# Designing a minibinder for an Escherichia coli tail fiber assembly protein

The target is a tail fiber assembly protein from Escherichia coli, possibly just one domain of it.

Target sequence: MNNFKHFTPYTPEDPFVEWASYLISEDGQDWYECQKLFAEDTYKIAYDSDNIVRSIATDVSTLFPLNLSVVEVEMLPEGCDISGRWKYDNGEIVDTHTVEEAQGTA

Starting binder, 84 residues: QFFFYYNFRNNPEYKPYMSLVNALVQAAQYPDDEEYIEALAEVVKKKPEEIRKFIRESVEEIIEEVKEHPKLVSVFKKFLKLIQ

Predicted complex (target, then binder):
Amino acid sequence: MNNFKHFTPYTPEDPFVEWASYLISEDGQDWYECQKLFAEDTYKIAYDSDNIVRSIATDVSTLFPLNLSVVEVEMLPEGCDISGRWKYDNGEIVDTHTVEEAQGTA
Amino acid sequence: QFFFYYNFRNNPEYKPYMSLVNALVQAAQYPDDEEYIEALAEVVKKKPEEIRKFIRESVEEIIEEVKEHPKLVSVFKKFLKLIQ
């Protein structure tokens, strides 16, 4: 599953559309090149530096992940949305309300 | 109505700017993130007038569609002010 981290603005040396808004990942991948690597039938999740889910799309070309990371997952938890309740954690999308659990199991 | 499509089928050069508008619509629904709205506006302010006009018109159409939601309208109007 692809996970491209922390897209920020940059100016490519040879832009194919001179005035388009270009983004580059932490490891040097151009956002529009990254789009070609995602599978068509996955969910693309944009998440912030606190791992909070900020955007969800099936068509990756609808995302503009300014200051965000983008990961693909095969399935979403029921009720997953962009309300700020959901986090990306180790390949999964988790509900912050259900991660809270009591301590003290024997 | 989580995002808006214009006639990009005939001009794919504008598709990246539609994704920015989609990011704005989604960010406006997330509370307490005015800094991200301002970051999106900074990206748009660096663009030629043709592109800023296209984005302004797109956001104005969104405002009309969500006019019954004054909190969303307020965010979008702030965005329009920032990219003048």
């Amino acid at each position: 599953m692809n996970n491209f981290k922390h897209f920020t603005p940059y100016t490519p040396e040879d832009p194919f559309v001179e005035w388009a808004s270009y983004l580059i990942s932490e490891d040097g991948q151009d956002w529009y090149e990254c789009q070609k690597l995602f599978a068509e039938d996955t969910y693309k999740i944009a998440y912030d530096s606190d791992n909070i889910v900020r955007s969800i799309a099936t068509d990756v070309s609808t995302l503009f992940p300014l200051n965000l990371s983008v990961v693909e997952v095969e399935m979403l938890p029921e009720g997953c949305d962009i309300s700020g309740r959901w986090k990306y954690d180790n390949g999964e999308i988790v509900d912050t309300h259900t991660v809270e659990e009591a301590q003290g199991t024997a | 109505q989580f995002f808006f499509y214009y006639n990009f089928r005939n001009n794919p050069e504008y598709k990246p700017y539609m994704s920015l508008v989609n990011a704005l619509v989604q960010a406006a629904q997330y509370p307490d993130d005015e800094e991200y709205i301002e970051a999106l506006a900074e990206v748009v302010k660096k663009k030629p007038e043709e592109i800023r006009k296209f984005i302004r018109e797109s956001v104005e159409e969104i405002i009309e569609e969500v006019k019954e939601h004054p909190k969303l309208v307020s965010v979008f109007k702030k965005f329009l002010k920032l990219i003048q």

The starting site spans the target's loops around Trp19 and Ser21, a hydrophobic stretch including Leu63, Phe64 and Leu66, and a patch around Arg54, Ser55 and Ile82. All structures and binding verdicts here are computed, not measured. Each trial mutates the best binder so far, called the reference.

## Trial 1. What do A23F and I51R do?

Binder Ala23, in helix 2, grazes target Phe64, while Ile51, in helix 4, rests on Trp19. The predicted loss is large, and both mutations are dropped. No reliable pose emerges. Phenylalanine may crowd Phe64, or arginine may suit the tryptophan patch poorly.

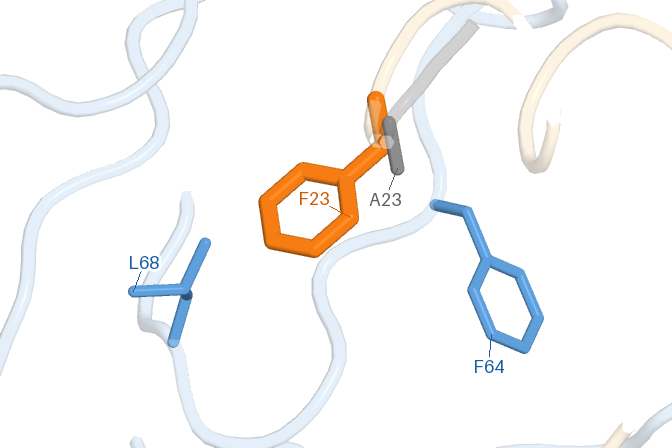
A23F near target Phe64 and Leu68, with the old side chain gray, the new one orange and target residues blue. Only one of the repeated predictions is pictured each time, with dashes for its possible hydrogen bonds; a bond that most other predictions lack is treated as absent in the text.

## Trial 2. How do Y30R and K53E fare?

The binder's loop residue Tyr30 lies against target Arg54, Ser83 and Gly84; Lys53 has no lasting contact. The modelled interface is about as good as before, so the reference stays. Arg30 hydrogen-bonds to the backbone of Arg54, but repulsion between their positive charges may offset that.

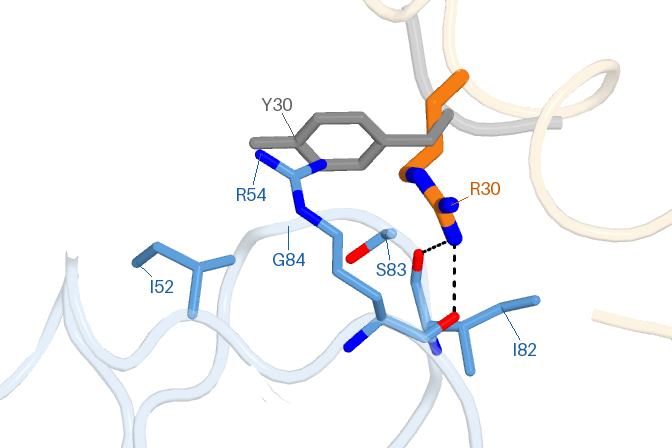
Y30R beside target Arg54, Ile82, Ser83 and Gly84.

## Trial 3. What follows from L20V and Q29E?

In binder helix 2, Leu20 touches target Phe64, and Gln29 makes no regular contact. The modelled interface improves, and this becomes the reference. Val20 keeps Phe64, Glu29 reaches Ile82, and binder Val43 also meets Phe64, though Tyr5 leaves Thr62. The smaller valine may let the helices settle around the aromatic ring, but either mutation could be responsible.

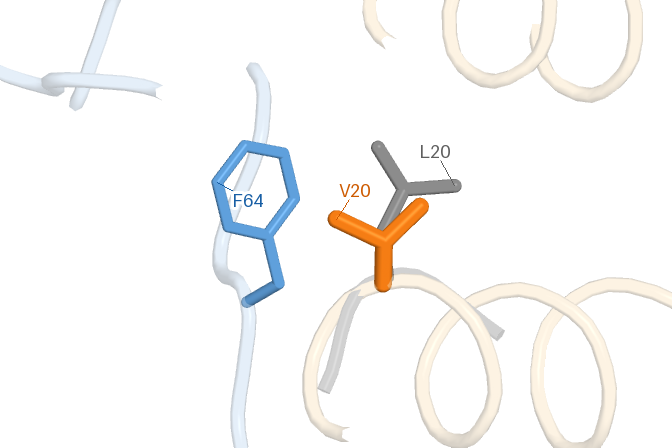
L20V beside target Phe64.

## Trial 4. What happens with Q26D, Y30R and I51P?

Binder Gln26 hydrogen-bonds to target Ser55 and touches Ile82. In this reference, Tyr30 rests on Arg54 and bonds to the backbones of Val53, Ile82 and Gly84, while Ile51 has no steady partner.

The result is a predicted gain, and all three are carried forward. The pose shifts: Asp26 keeps its hydrogen bond and packs against Ser55, and Pro51 meets Trp19. Arg30 retains only Arg54, and binder Asp33 loses its salt bridge to that residue. The new packing may outweigh these costs, though no single mutation can be credited.

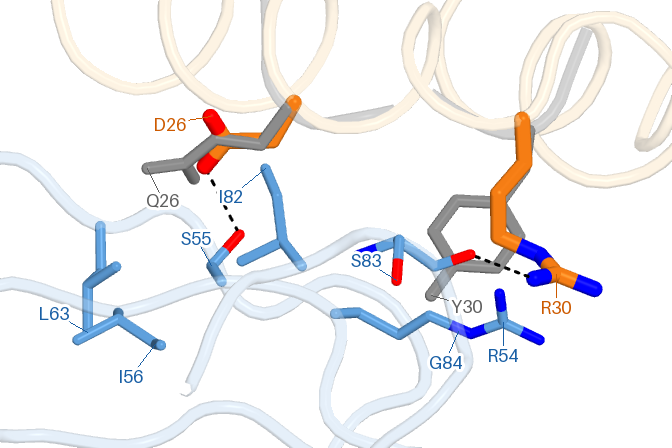
Y30R and Q26D near target Arg54, Ser55 and Ile82.

## Trial 5. Do E13Q and P48L make a difference?

Binder Glu13, in helix 2, and Pro48, in a loop, both touch target Trp19. Predicted binding is essentially unchanged, and neither mutation is kept. Both replacements lose steady contact, suggesting these two contacts contribute little here.

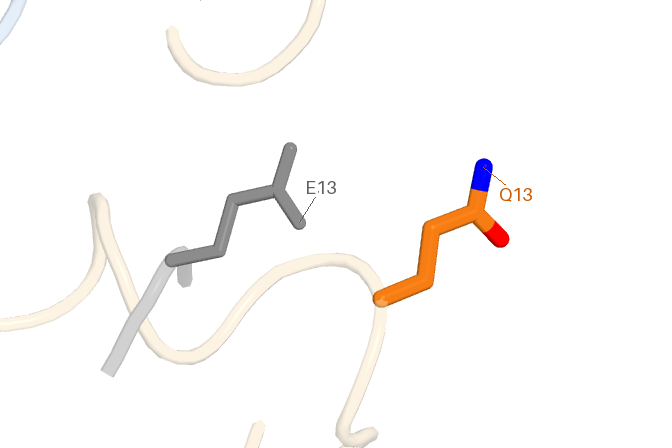
E13Q, with the old binder laid onto the new pose and no target residue near enough to draw.

## Trial 6. What comes of S19A, V21I and V75L?

Binder Ser19, in helix 2, touches target Phe64; Val21 and Val75 have no regular target partners. The variant is neither a better nor a poorer predicted binder, so the reference stands. Ala19 nestles against Thr62, Leu63 and Phe64 without evident benefit, and the other two remain out of steady contact.

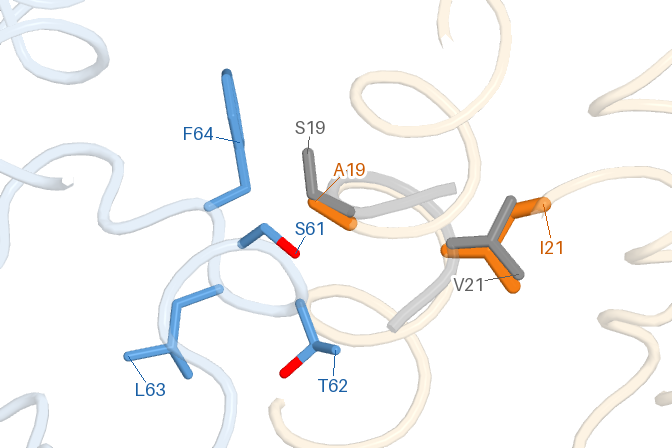
S19A and V21I, with target Thr62, Leu63 and Phe64.

## Trial 7. What is the effect of P12Y and L40H?

Binder Pro12 makes no lasting contact, while Leu40, in helix 3, lies on target Phe64 and Leu66. The modelled interface deteriorates, and the pair is discarded.

His40 keeps both neighbours, but the pose moves. Despite new contacts around target Val17 and Trp19, binder Asn22 and Tyr36 lose their hydrogen bonds to the backbones of Thr62 and Leu66. Polar histidine may fit this greasy patch poorly, although P12Y could contribute.

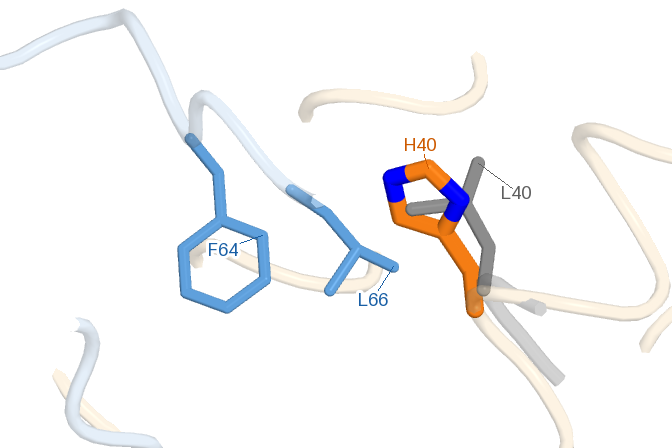
L40H against target Phe64 and Leu66.

## Trial 8. Where do Y17N, S19A and E50K lead?

Binder Tyr17 leans on target Trp19, Ser19 touches Phe64, and Glu50, in helix 4, has no steady partner. This is a better predicted binder and becomes the reference.

Asn17 only brushes Trp19, while Lys50 now lies against it. Ala19 meets Thr62 and Leu63, and binder Pro16 gains Tyr32. Lysine's long, positively charged side chain can suit an aromatic ring. S19A brought no gain in trial 6, which points tentatively to the other mutations or the combination.

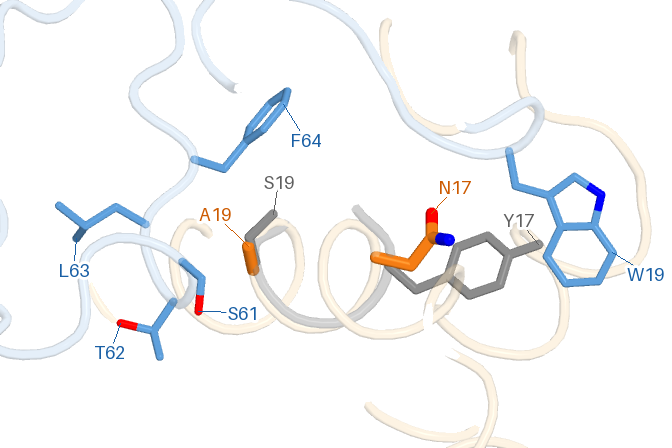
S19A and Y17N near target Trp19, Thr62, Leu63 and Phe64.

## Trial 9. How does the binder take Y5F, V21I and K47L?

Binder Tyr5 and Val21 lack steady contacts, whereas the loop residue Lys47 hydrogen-bonds to target Ser21 and the Trp19 backbone. A large predicted loss leaves the reference in place. Leucine's side chain cannot hydrogen-bond, and Leu47 merely skims the loop. The pose shifts, and binder Pro16 and Lys50 lose their new contacts. K47L is the likeliest cause, especially as V21I was tolerated in trial 6.

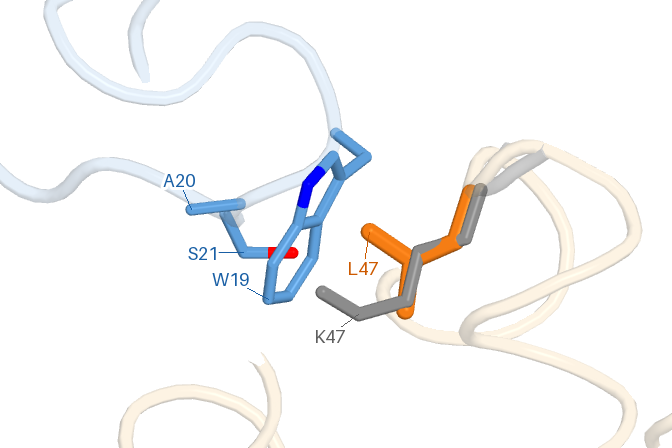
K47L beside target Trp19, Ala20 and Ser21.

## Trial 10. What do P16F, A19N and Y36E change?

Binder Pro16 touches target Ala20 and Tyr32, and Ala19 touches Thr62 and Leu63. Tyr36, in helix 3, covers Leu66 and Leu68 and bonds to the Leu66 backbone.

The modelled interface deteriorates sharply, so none is kept. The new phenylalanine adds contacts with target Phe16 and Val17, but Asn19 moves to Phe64, and Glu36 only grazes Arg54. Losing tyrosine's packing and hydrogen bond plausibly explains much of the drop.

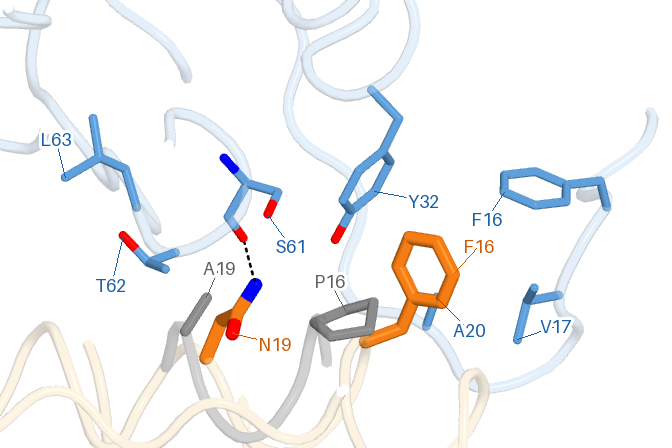
P16F and A19N, with target Phe16, Val17, Ala20, Tyr32, Thr62 and Leu63.

## Trial 11. What about A19L and Y36R?

Binder Ala19 sits against target Thr62 and Leu63, and Tyr36 against Leu66 and Leu68. The variant is a much poorer predicted binder and is set aside. It has no dependable pose. Leucine may be too bulky at position 19, or arginine too polar for the target's leucines.

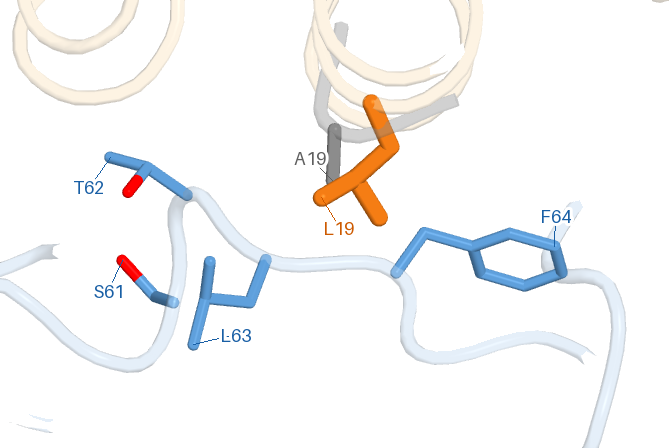
A19L laid onto the earlier pose, near target Thr62, Leu63 and Phe64.

## Trial 12. How do E13Q and E29D play out?

Binder Glu13 touches target Trp19, and Glu29 touches Ile82. There is a predicted loss, and the reference is retained. Gln13 scarcely reaches Trp19, and Asp29 loses Ile82. Since E13Q was tolerated in trial 5, albeit on an earlier reference, aspartate's shorter reach is the likelier explanation.

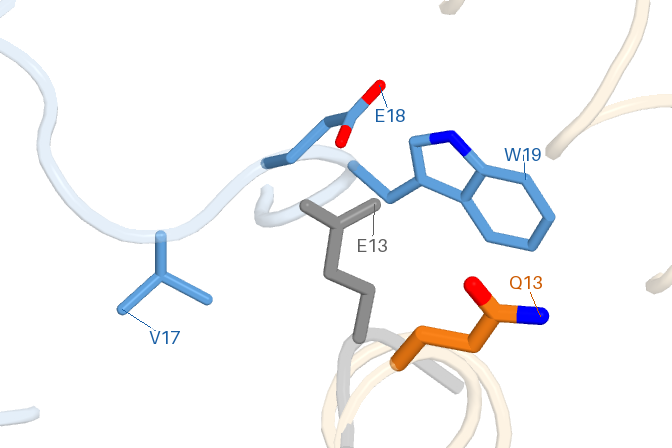
E13Q near target Val17, Glu18 and Trp19.

## Trial 13. What results from E13G, E29R and V43A?

Binder Glu13 and Glu29 contact target Trp19 and Ile82 respectively, while Val43, in helix 3, packs against Phe64 and Leu66. The predicted loss is severe, and all three are dropped. Without a trustworthy pose, the cause is uncertain: glycine can weaken a helix, arginine reverses a charge, and alanine removes hydrophobic bulk.

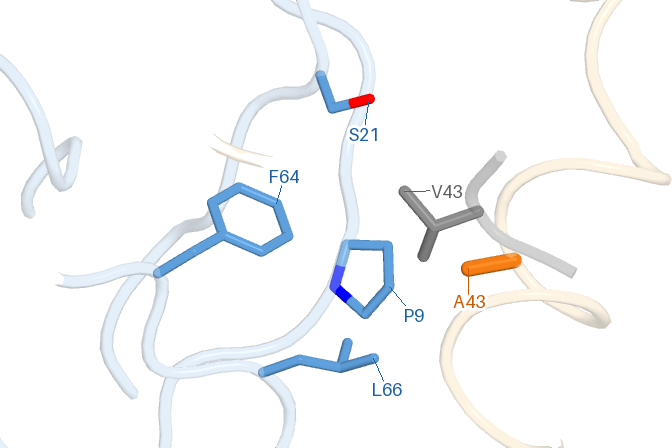
V43A with target Pro9, Ser21, Phe64 and Leu66.

## Trial 14. What happens with A19I, R30Y and K50D?

Binder Ala19 contacts target Thr62 and Leu63, Arg30 lies beside Arg54, and Lys50 rests on Trp19. The modelled interface deteriorates greatly, leaving the reference unchanged. No pose is predicted with confidence. Earlier references accommodated Tyr30, so suspicion falls more on bulky Ile19 or on short, negative Asp50.

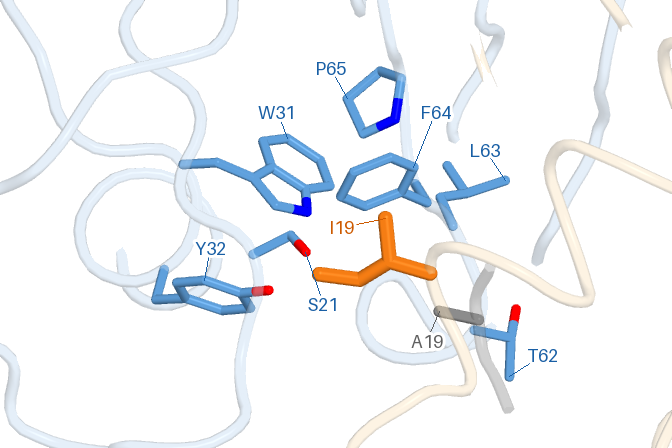
A19I laid onto the earlier pose, near target Tyr32, Thr62, Leu63 and Phe64.

## Trial 15. What do V20S, D26E and R30K bring?

Binder Val20 touches target Phe64, Asp26 bonds to Ser55 and touches Ile82, and Arg30 adjoins Arg54. This is a far poorer predicted binder, and it is not kept.

Glu26 preserves the hydrogen bond and Lys30 adds one to the Arg54 backbone, but Ser20 hardly reaches Phe64. Although other contacts form, binder Glu29 leaves Ile82, and Lys47 and Lys50 lose their hold on Trp19. Losing hydrophobic cover at Phe64 is a plausible cause.

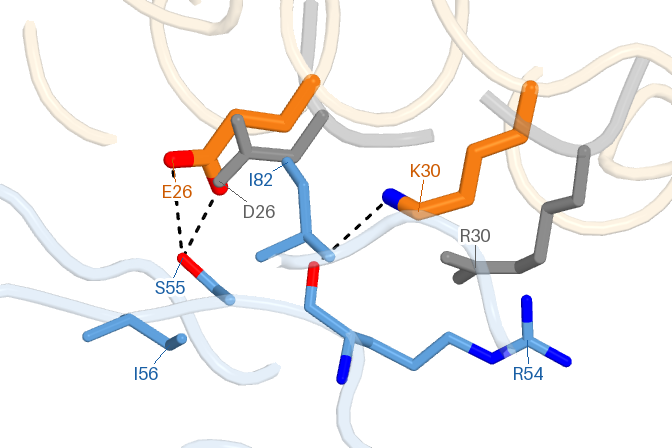
D26E and R30K near target Arg54, Ser55 and Ile82.

## Trial 16. How do F3N and L72K fare?

Neither binder Phe3, in helix 1, nor Leu72, in helix 5, touches the target steadily. The predicted loss is large, with no reliable pose, and both are dropped. Contacts do not explain this; the two hydrophobic residues may support the binder's own fold.

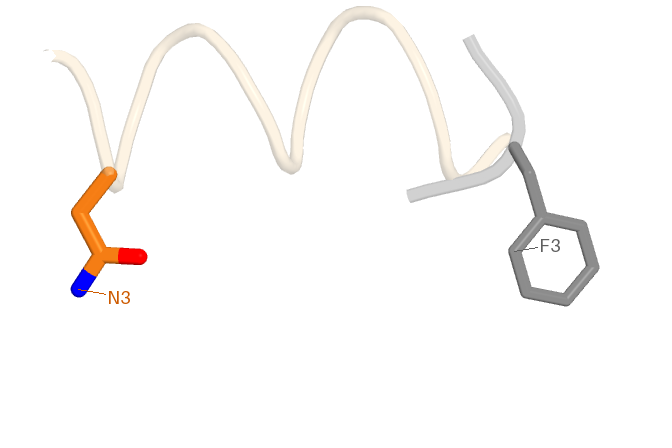
F3N laid onto the earlier pose, with no target residue near enough to draw.

## The final design

The best design comes from trial 8 and carries Y17N, S19A, L20V, Q26D, Q29E, Y30R, E50K and I51P. It is a far better predicted binder than the start, with a confidently modelled interface.

Final sequence: QFFFYYNFRNNPEYKPNMAVVNALVDAAERPDDEEYIEALAEVVKKKPEKPRKFIRESVEEIIEEVKEHPKLVSVFKKFLKLIQ

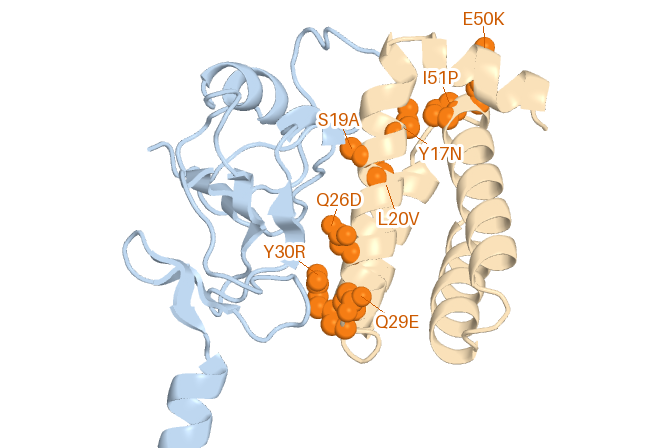
The final complex, with the target pale blue, the binder pale orange and side chains that differ from the start as orange spheres.

## What this target wants from a binder

Because mutations came in groups, these preferences are inferences. The predictions favor hydrophobic cover for target Phe64 and Leu66, supplied by binder Val20, Leu40 and Val43. They also favor Tyr36, which both packs and hydrogen-bonds, and a small residue at binder position 19, beside Asn22 and its bond to the Thr62 backbone.

At one end of the site, the favored design surrounds target Trp19 with binder Glu13, Tyr14, Lys50 and Pro51, while Lys47 donates hydrogen bonds to that loop. At the other, binder Asp26 bonds to Ser55, and Glu29 is long enough to reach Ile82.

The predictions argue against enlarging binder positions 19 or 23, putting polar residues at 20 or 40, placing a charge at 36, or removing the hydrogen-bond donor at 47. They also favor leaving hydrophobic Phe3 and Leu72 alone, even though neither holds the target.